Edits to a minibinder against Entamoeba vacuolar ATP synthase subunit D

The target is the putative vacuolar ATP synthase subunit D from Entamoeba.

Target sequence: MSDKRYTVFPTRMQLTTYKGKLVGAQRGHDLLKRKTDALNQKFKSILKKIIEEKMSMKDYMKASSFSLVSAKYTAGEFSHVVVQNVKNSTYKVKLTQENIAGVKLPVFSQSHQEIRLQDLTGLSKGGQSVANARQQYLKALDSLVKLASLQTAFLTLDTVIKITNRRVNALEHVVIPMTQATIKYIETELDESEREEFFRLKLIQNKKKKAIAIKEANKEKEQKELKAQGKLNNSKQEKPIDLIGEEDEDIIF

Starting binder sequence: SETEEEMLEMLDKLLDAIESGDPLADEYFEELMDFIRKNFPPDEAFFFIRLIRIMVRPLRESNR

A model of the two together, with the target as the first chain:
Amino acid sequence: MSDKRYTVFPTRMQLTTYKGKLVGAQRGHDLLKRKTDALNQKFKSILKKIIEEKMSMKDYMKASSFSLVSAKYTAGEFSHVVVQNVKNSTYKVKLTQENIAGVKLPVFSQSHQEIRLQDLTGLSKGGQSVANARQQYLKALDSLVKLASLQTAFLTLDTVIKITNRRVNALEHVVIPMTQATIKYIETELDESEREEFFRLKLIQNKKKKAIAIKEANKEKEQKELKAQGKLNNSKQEKPIDLIGEEDEDIIF
Amino acid sequence: SETEEEMLEMLDKLLDAIESGDPLADEYFEELMDFIRKNFPPDEAFFFIRLIRIMVRPLRESNR
């Protein structure tokens, strides 16, 4: 429809200001567009990884549950022995950050310390099945931590992409067109003002020409009247009378 | 595992359709949603559908 513009006085200073603003807005748009494209590609990659890891975690959980049942069958009920021997957690989660296209994404990583089953006294019989169950649950925990990291990064990227897309759309559909319309308005008004000044100066020049022509015609009438009266004293040399306005003072751009 | 691989193939097809501006992208999306609802338990289906909806909304709203 019609383009909106900013309300400004049309001056040369404002024209320069808005041309600078347009260049800045165009550069900002191009930069944000490139950032959005990079973020969208990462977004797709993370989604595929989440789906794959969710499926792998399902498999690890099934294997872990089976290994626990197998261990209980072989070693008997051992949960109370484990509870009595636990002092500190050996599995810990660290939070770090990854920088993707200027966006800080949270990354969860794990750290664990090996425990020897011989340190869990009372489990000598069936210890291999308990050790196997522990390893399966460690794999499941590693997968769970990885999945949590991917989901957190996914949600963070979604928020950033939404914000960045809004800024790109605002520049593309509002700020840049309004700035362009404002520049066009200022240029049109300055050109119109210069045209009005030119016509005013030309009218003044035409009035000067008419006044000179009338003055020259009156001079010729006086000379013809003097010749008709027969006065010859000044007939030998006719010097042009100083012409007022022979030098044009109009300003032409 | 076969159902999981088929879901990933349908997702790739949907994403390619969105990037190319294929007018059938909405049909591919609904096919994928129906496939997930039929082939996965309700809690898993909800998990996948939610993530896929989050991802494709920005891509479909892009003015490119």
């Amino acid at each position: 429809m019609s383009d909106k513009r900013y309300t400004v006085f049309p001056t040369r200073m404002q024209l320069t200001t808005y041309k600078g603003k347009l260049v800045g807005a165009q550069r900002g748009h191009d930069l944000l567009k490139r950032k959005t494209d990079a973020l969208n590609q990462k977004f797709k990659s993370i989604l595929k990884k989440i789906i794959e890891e969710k499926m792998s975690m399902k498999d690890y959980m099934k294997a872990s549950s089976f290994s626990l049942v197998s261990a209980k069958y072989t070693a008997g009920e051992f949960s109370h022995v484990v509870v009595q021997n636990v002092k500190n957690s050996t599995y810990k989660v660290k939070l770090t950050q990854e920088n993707i296209a200027g966006v800080k994404l949270p990354v969860f990583s794990q750290s664990h310390q090996e425990i020897r089953l011989q340190d869990l006294t009372g489990l000598s019989k069936g210890g291999q099945s308990v050790a196997n169950a522990r390893q399966q649950y460690l794999k499941a925990l590693d997968s769970l931590v990885k999945l949590a990291s991917l989901q957190t990064a996914f949600l963070t990227l979604d928020t950033v992409i939404k914000i960045t897309n809004r800024r790109v759309n605002a520049l593309e559909h509002v700020v840049i067109p309004m700035t362009q319309a404002t520049i066009k308005y200022i240029e049109t008004e300055l050109d119109e003002s210069e045209r009005e000044e030119f016509f005013r100066l030309k009218l003044i020049q035409n009035k000067k020409k008419k006044a000179i022509a009338i003055k020259e015609a009156n001079k010729e009438k006086e000379q013809k009247e003097l010749k008709a009266q027969g006065k010859l004293n000044n007939s030998k040399q006719e010097k042009p009378i100083d012409l007022i306005g022979e030098e044009d003072e109009d300003i032409i751009f | 595992s076969e159902t999981e691989e088929e879901m990933l193939e349908m997702l790739d097809k949907l994403l390619d359709a969105i990037e190319s501006g294929d007018p059938l992208a909405d049909e591919y999306f609904e096919e994928l949603m129906d496939f997930i609802r039929k082939n996965f338990p309700p809690d898993e289906a909800f998990f996948f559908i939610r993530l896929i909806r989050i991802m494709v909304r920005p891509l479909r709203e892009s003015n490119r």

All structures and outcomes here come from computational prediction, and none has been measured in an experiment.

Carrying M7Y+R64K, the binder is predicted to attach far less firmly than the starting design. Binder M7, in the first helix, lies against target I51, while R64, at the chain's end, has no lasting contact. The mutant cannot be placed reliably on the target. A rigid ring may fit poorly where flexible methionine sat, though the edits are not tested separately.

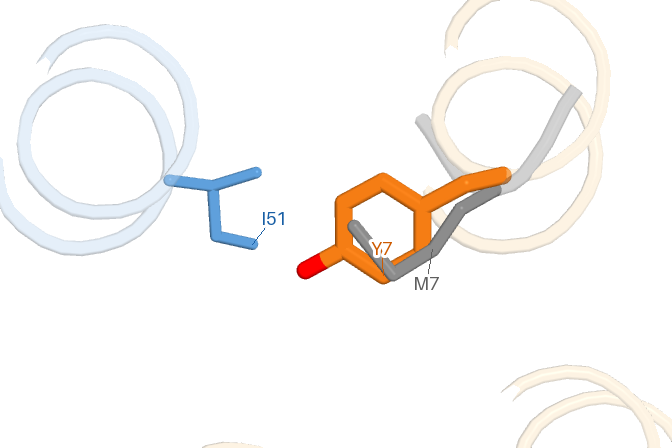
M7Y is overlaid on the earlier design's pose beside target I51, with the old side chain gray, the new one orange and target residues blue. Only one of the repeated predictions is pictured each time, with dashes for its possible hydrogen bonds; a bond that most other predictions lack is treated as absent in the text.

Next to the running best, still the starting design, the F47E mutant is predicted to bind worse. Binder F47, in the third helix, rests against target I50, K54 and Q151, and with glutamate the binding arrangement becomes uncertain. A nearby lysine might seem to invite an acid, but the ring's nonpolar surface probably matters more.

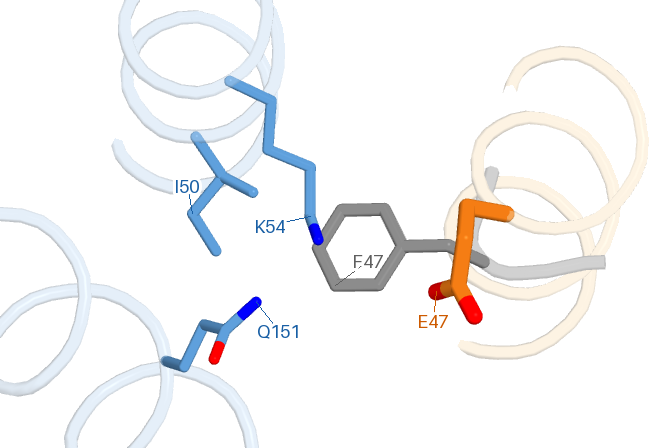
F47E is shown with target I50, K54 and Q151.

In the L8F+R64Q mutant, predicted recognition of the target is far poorer. Binder L8 touches target I51 from the first helix, whereas R64 has no regular partner. No dependable complex emerges. The change at the interface is the likelier cause, but the pairing leaves that unproven.

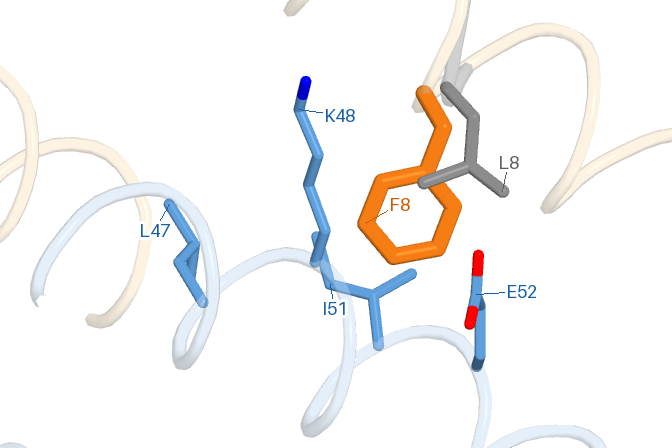
L8F is overlaid on the earlier design's pose, with target L47, K48, I51 and E52.

E19P, compared with the running best, produces about equivalent predicted binding. Binder E19, in the first helix, forms a salt bridge with target K44, and proline keeps no persistent contact. That bridge appears dispensable. The starting design stays in place.

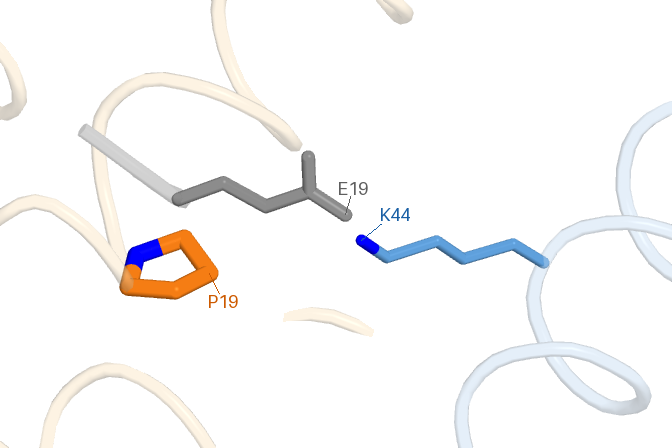
E19P is shown beside target K44.

The E9R+E44D mutant seems, by prediction, to bind more strongly than the running best. Binder position 9 makes no stable target contact with either residue. In the third helix, D44 keeps the salt bridge that E44 made with target K58 and also packs against that lysine. Elsewhere, binder L8 gains target K48 and binder L59 loses target N40. The shorter acid may seat more closely, but the edits share the credit. Both are carried forward.

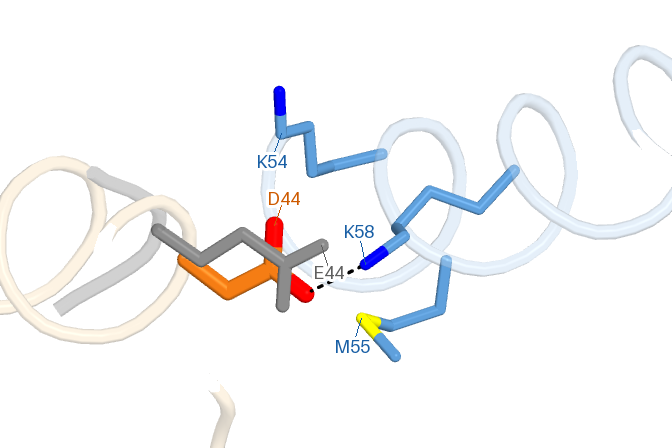
E44D is shown with target K54, M55 and K58.

Carrying D16S+R57S, the binder is expected to attach about as firmly as the running best. Binder position 16 stays clear of the target. In the third helix, R57 forms a salt bridge with target D158 but also sits near the like charge of target K162. Serine only grazes K162, which binder P58 now contacts. Losing an attraction and a repulsion together may even out. Neither edit is kept.

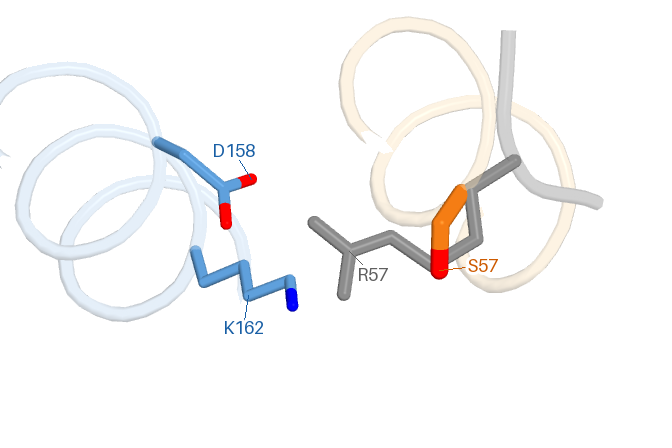
R57S is shown with target D158 and K162.

Next to the running best, the L8D mutant binds far worse in the model. Binder L8 nestles against target K48 and I51, and with aspartate no trustworthy placement is found. The short, charged side chain presumably cannot cover the isoleucine and is costly to bury, even with a lysine nearby.

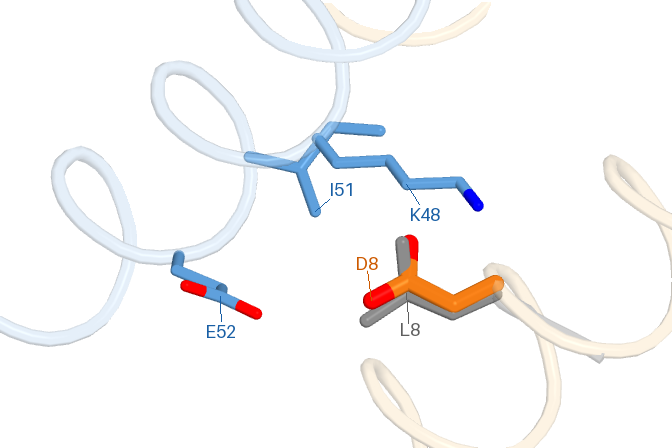
L8D is overlaid on the earlier design's pose, with target K48, I51 and E52.

In the L51W mutant, computed recognition of the target is far poorer. Binder L51, in the third helix, fits among target L47, I50 and F154. Tryptophan is also hydrophobic, yet it leaves the complex poorly defined. Its double ring is probably too large for this space.

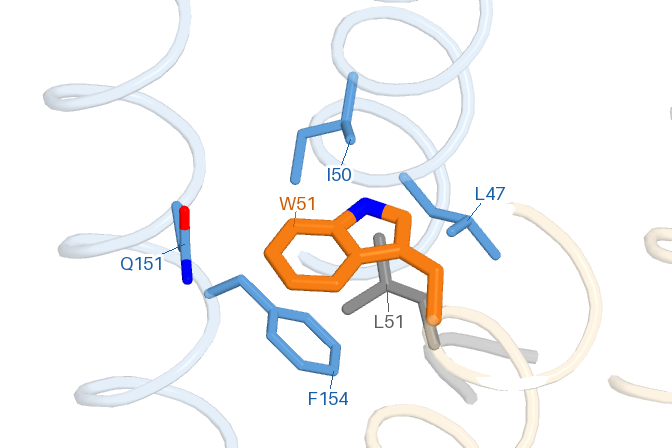
L51W is shown with target L47, I50, Q151 and F154.

M7W+R57D, compared with the running best, produces much looser predicted binding. The edits replace the methionine on target I51 and the arginine paired with target D158, and the mutant finds no convincing position. Tryptophan may crowd I51, as suspected for tyrosine, and aspartate may repel D158. Either or both could be responsible.

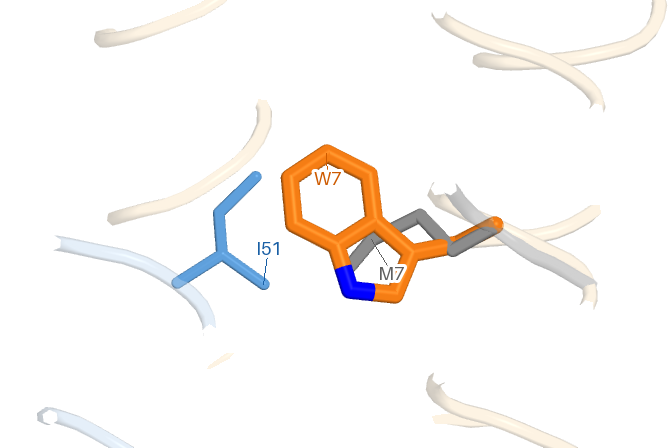
M7W is overlaid on the earlier design's pose beside target I51.

The model suggests that the E4V mutant binds more strongly than the running best. Binder position 4, early in the first helix, leans on target M55 both before and after the edit. The partner is unchanged, so the gain plausibly comes from offering methionine a nonpolar neighbor in place of a charged one. E4V joins E9R+E44D in the running best.

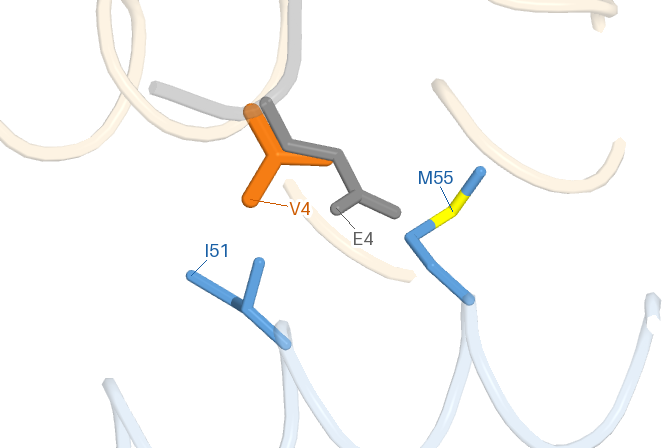
E4V is shown with target I51 and M55.

Carrying F47N+I54F, the binder is predicted to attach far less firmly. Binder F47 covers target I50, K54 and Q151, and binder I54, farther along the same helix, meets target F154 and D158. The mutant's placement is unreliable. Losing the ring at 47 fits the F47E result, although added bulk at 54 could also contribute.

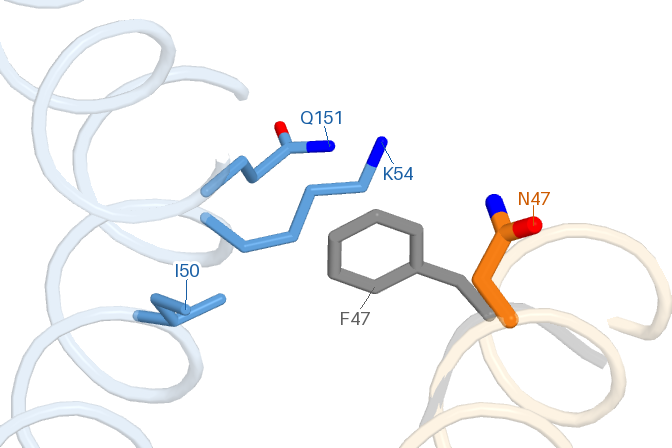
F47N is overlaid on the earlier design's pose, with target I50, K54 and Q151.

Next to the running best, the M55V+P58R mutant is predicted to bind better. In the binder's third helix, V55 keeps methionine's contacts with target F43, L47 and F154 but lets go of K44. Binder P58 only brushed target D158. R58 forms a salt bridge with it and a hydrogen bond to its backbone, and lies along target F43, I161 and K162, despite sharing the lysine's charge. The backbone of R58 also hydrogen-bonds to target N165.

Nearby, binder I52 reaches target L47, binder L59 meets target N40 and K44, and binder R57 is no longer close to target K162. Valine may pack more compactly, and removing proline may let the helix settle, but this mutant cannot separate the effects. Both edits are carried forward.

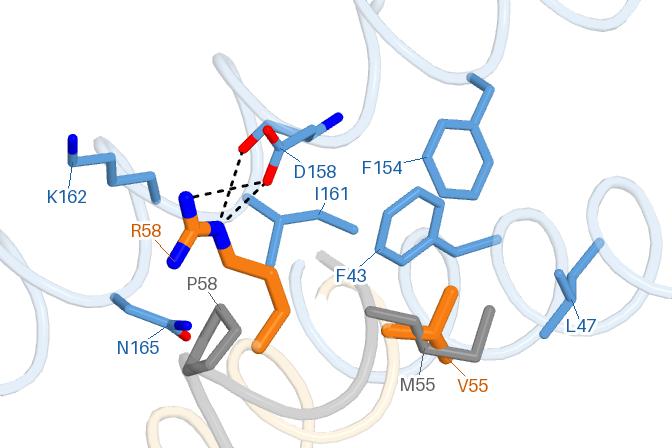
M55V+P58R is shown with target F43, L47, F154, D158, I161, K162 and N165.

In the R58A mutant, predicted recognition of the target is essentially intact. Alanine keeps the contact with target F43 and the backbone hydrogen bond to target N165, while giving up D158, I161 and K162. Binder R57 again approaches target K162, binder R64 touches target E172, and binder E61 leaves target N165. Arginine's side chain thus seems unnecessary, which points to V55 or the removal of proline as the source of the preceding gain. The running best keeps R58.

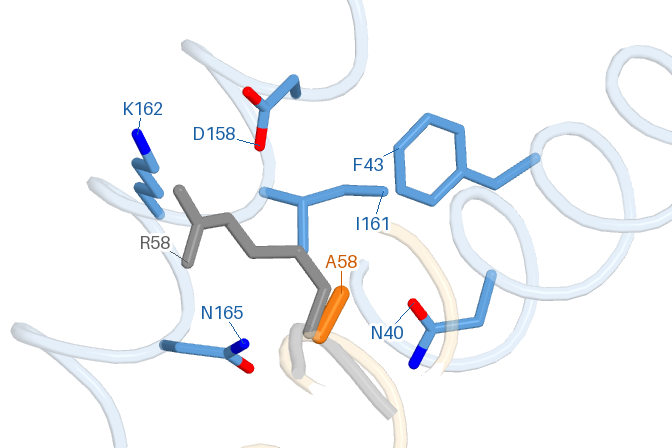
R58A is shown with target N40, F43, D158, I161, K162 and N165.

L8Y, compared with the running best, produces roughly equivalent modelled binding. Like leucine, tyrosine sits against target K48, I51 and E52. It adds a hydrogen bond to the K48 backbone, while binder V4 loses target M55, perhaps an even trade. A ring can fit here in this design, so size alone is a doubtful explanation for L8F+R64Q, and the contacts do not resolve the difference. L8 stays.

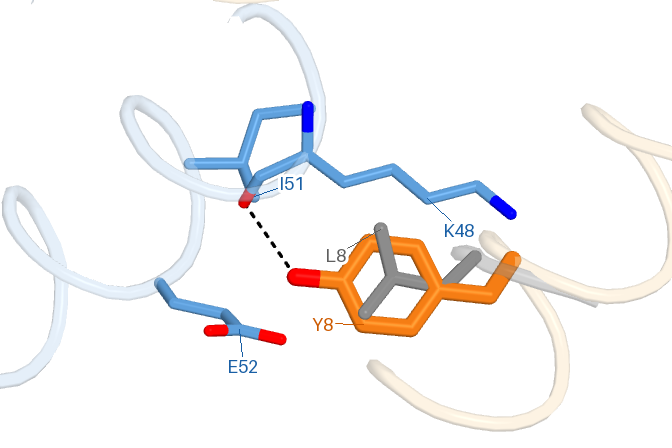
L8Y is shown with target K48, I51 and E52.

It seems from the prediction that the L11H+E61R mutant binds less strongly than the running best. In the binder's first helix, H11 still touches target L47, as leucine did. In the third, E61 rests on target N165, which R61 hardly reaches. Binder I52 also loses target L47. Polar histidine may suit that leucine poorly, but the weakened N165 contact could matter too.

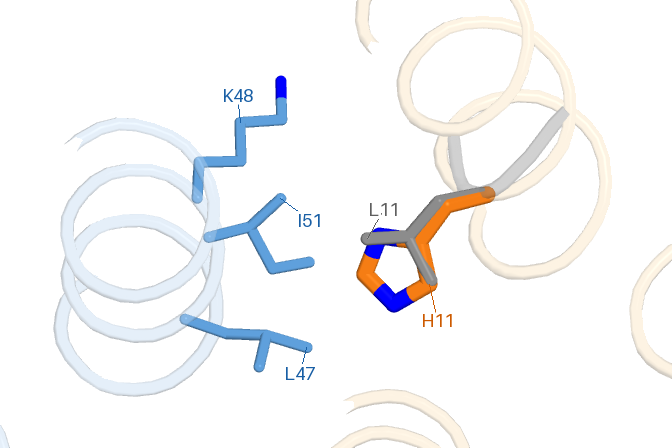
L11H is shown with target L47, K48 and I51.

Carrying F48L+I54M, the binder is expected to attach with about equal firmness. In the third helix, L48 keeps phenylalanine's contacts with target I51 and M55 but drops K54. Binder M54 keeps target F154 and D158 but drops F43. Binder L8 also loses target K48, and binder F47 loses target Q151. Both replacements remain hydrophobic, which probably preserves the packing that counts. Neither is adopted.

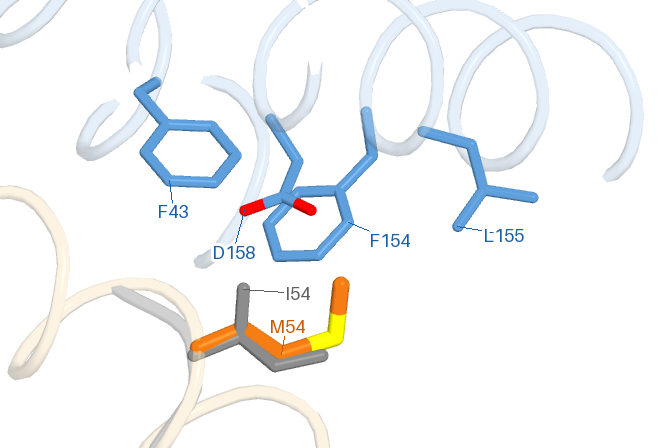
I54M is shown with target F43, F154, L155 and D158.

Next to the running best, the L51F mutant binds about equally well in the model. Phenylalanine retains leucine's contacts with target I50 and F154 and adds Q151, while binder R58 loses its hydrogen bond to the target D158 backbone. Together with the earlier L51W result, this suggests room for a single ring but not a fused pair. L51 stays.

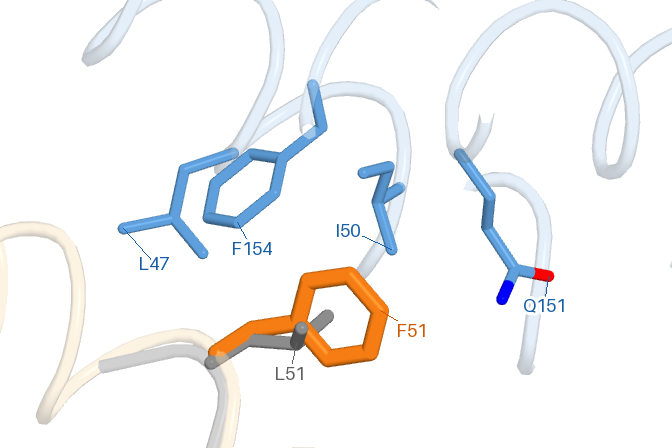
L51F is shown with target L47, I50, Q151 and F154.

The best design overall carries E4V+E9R+E44D+M55V+P58R. It is predicted to bind far better than the starting design, with a confidently modelled interface.

Final binder sequence: SETVEEMLRMLDKLLDAIESGDPLADEYFEELMDFIRKNFPPDDAFFFIRLIRIVVRRLRESNR

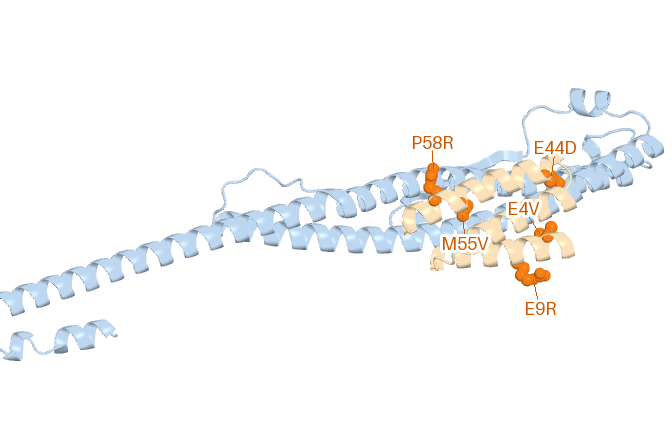
The final complex is shown with the target pale blue, the binder pale orange and the side chains that differ from the start as orange spheres.

The predictions favor a binder whose first and third helices cover the target's nonpolar surface at F43, L47, I50, I51, M55 and F154. On the binder's first helix, they favor valine over glutamate at 4 and accept leucine or tyrosine at 8. M7 and L11 are best retained, though their replacements were only tried in pairs. On the third helix, they favor phenylalanine at 47, leucine or phenylalanine at 51, and valine at 55 together with arginine or alanine at 58. Positions 48 and 54 tolerate a paired swap to other hydrophobic residues.

Among the binder's charged residues, D44 facing target K58 is favored in combination with R9, while the salt bridges from E19, R57 and R58 each appear expendable. The predictions argue against acids at binder positions 8 and 47 and tryptophan at 51, and less certainly against large rings at 7. Well-fitted hydrophobic side chains appear to matter more on this target than additional charge pairs.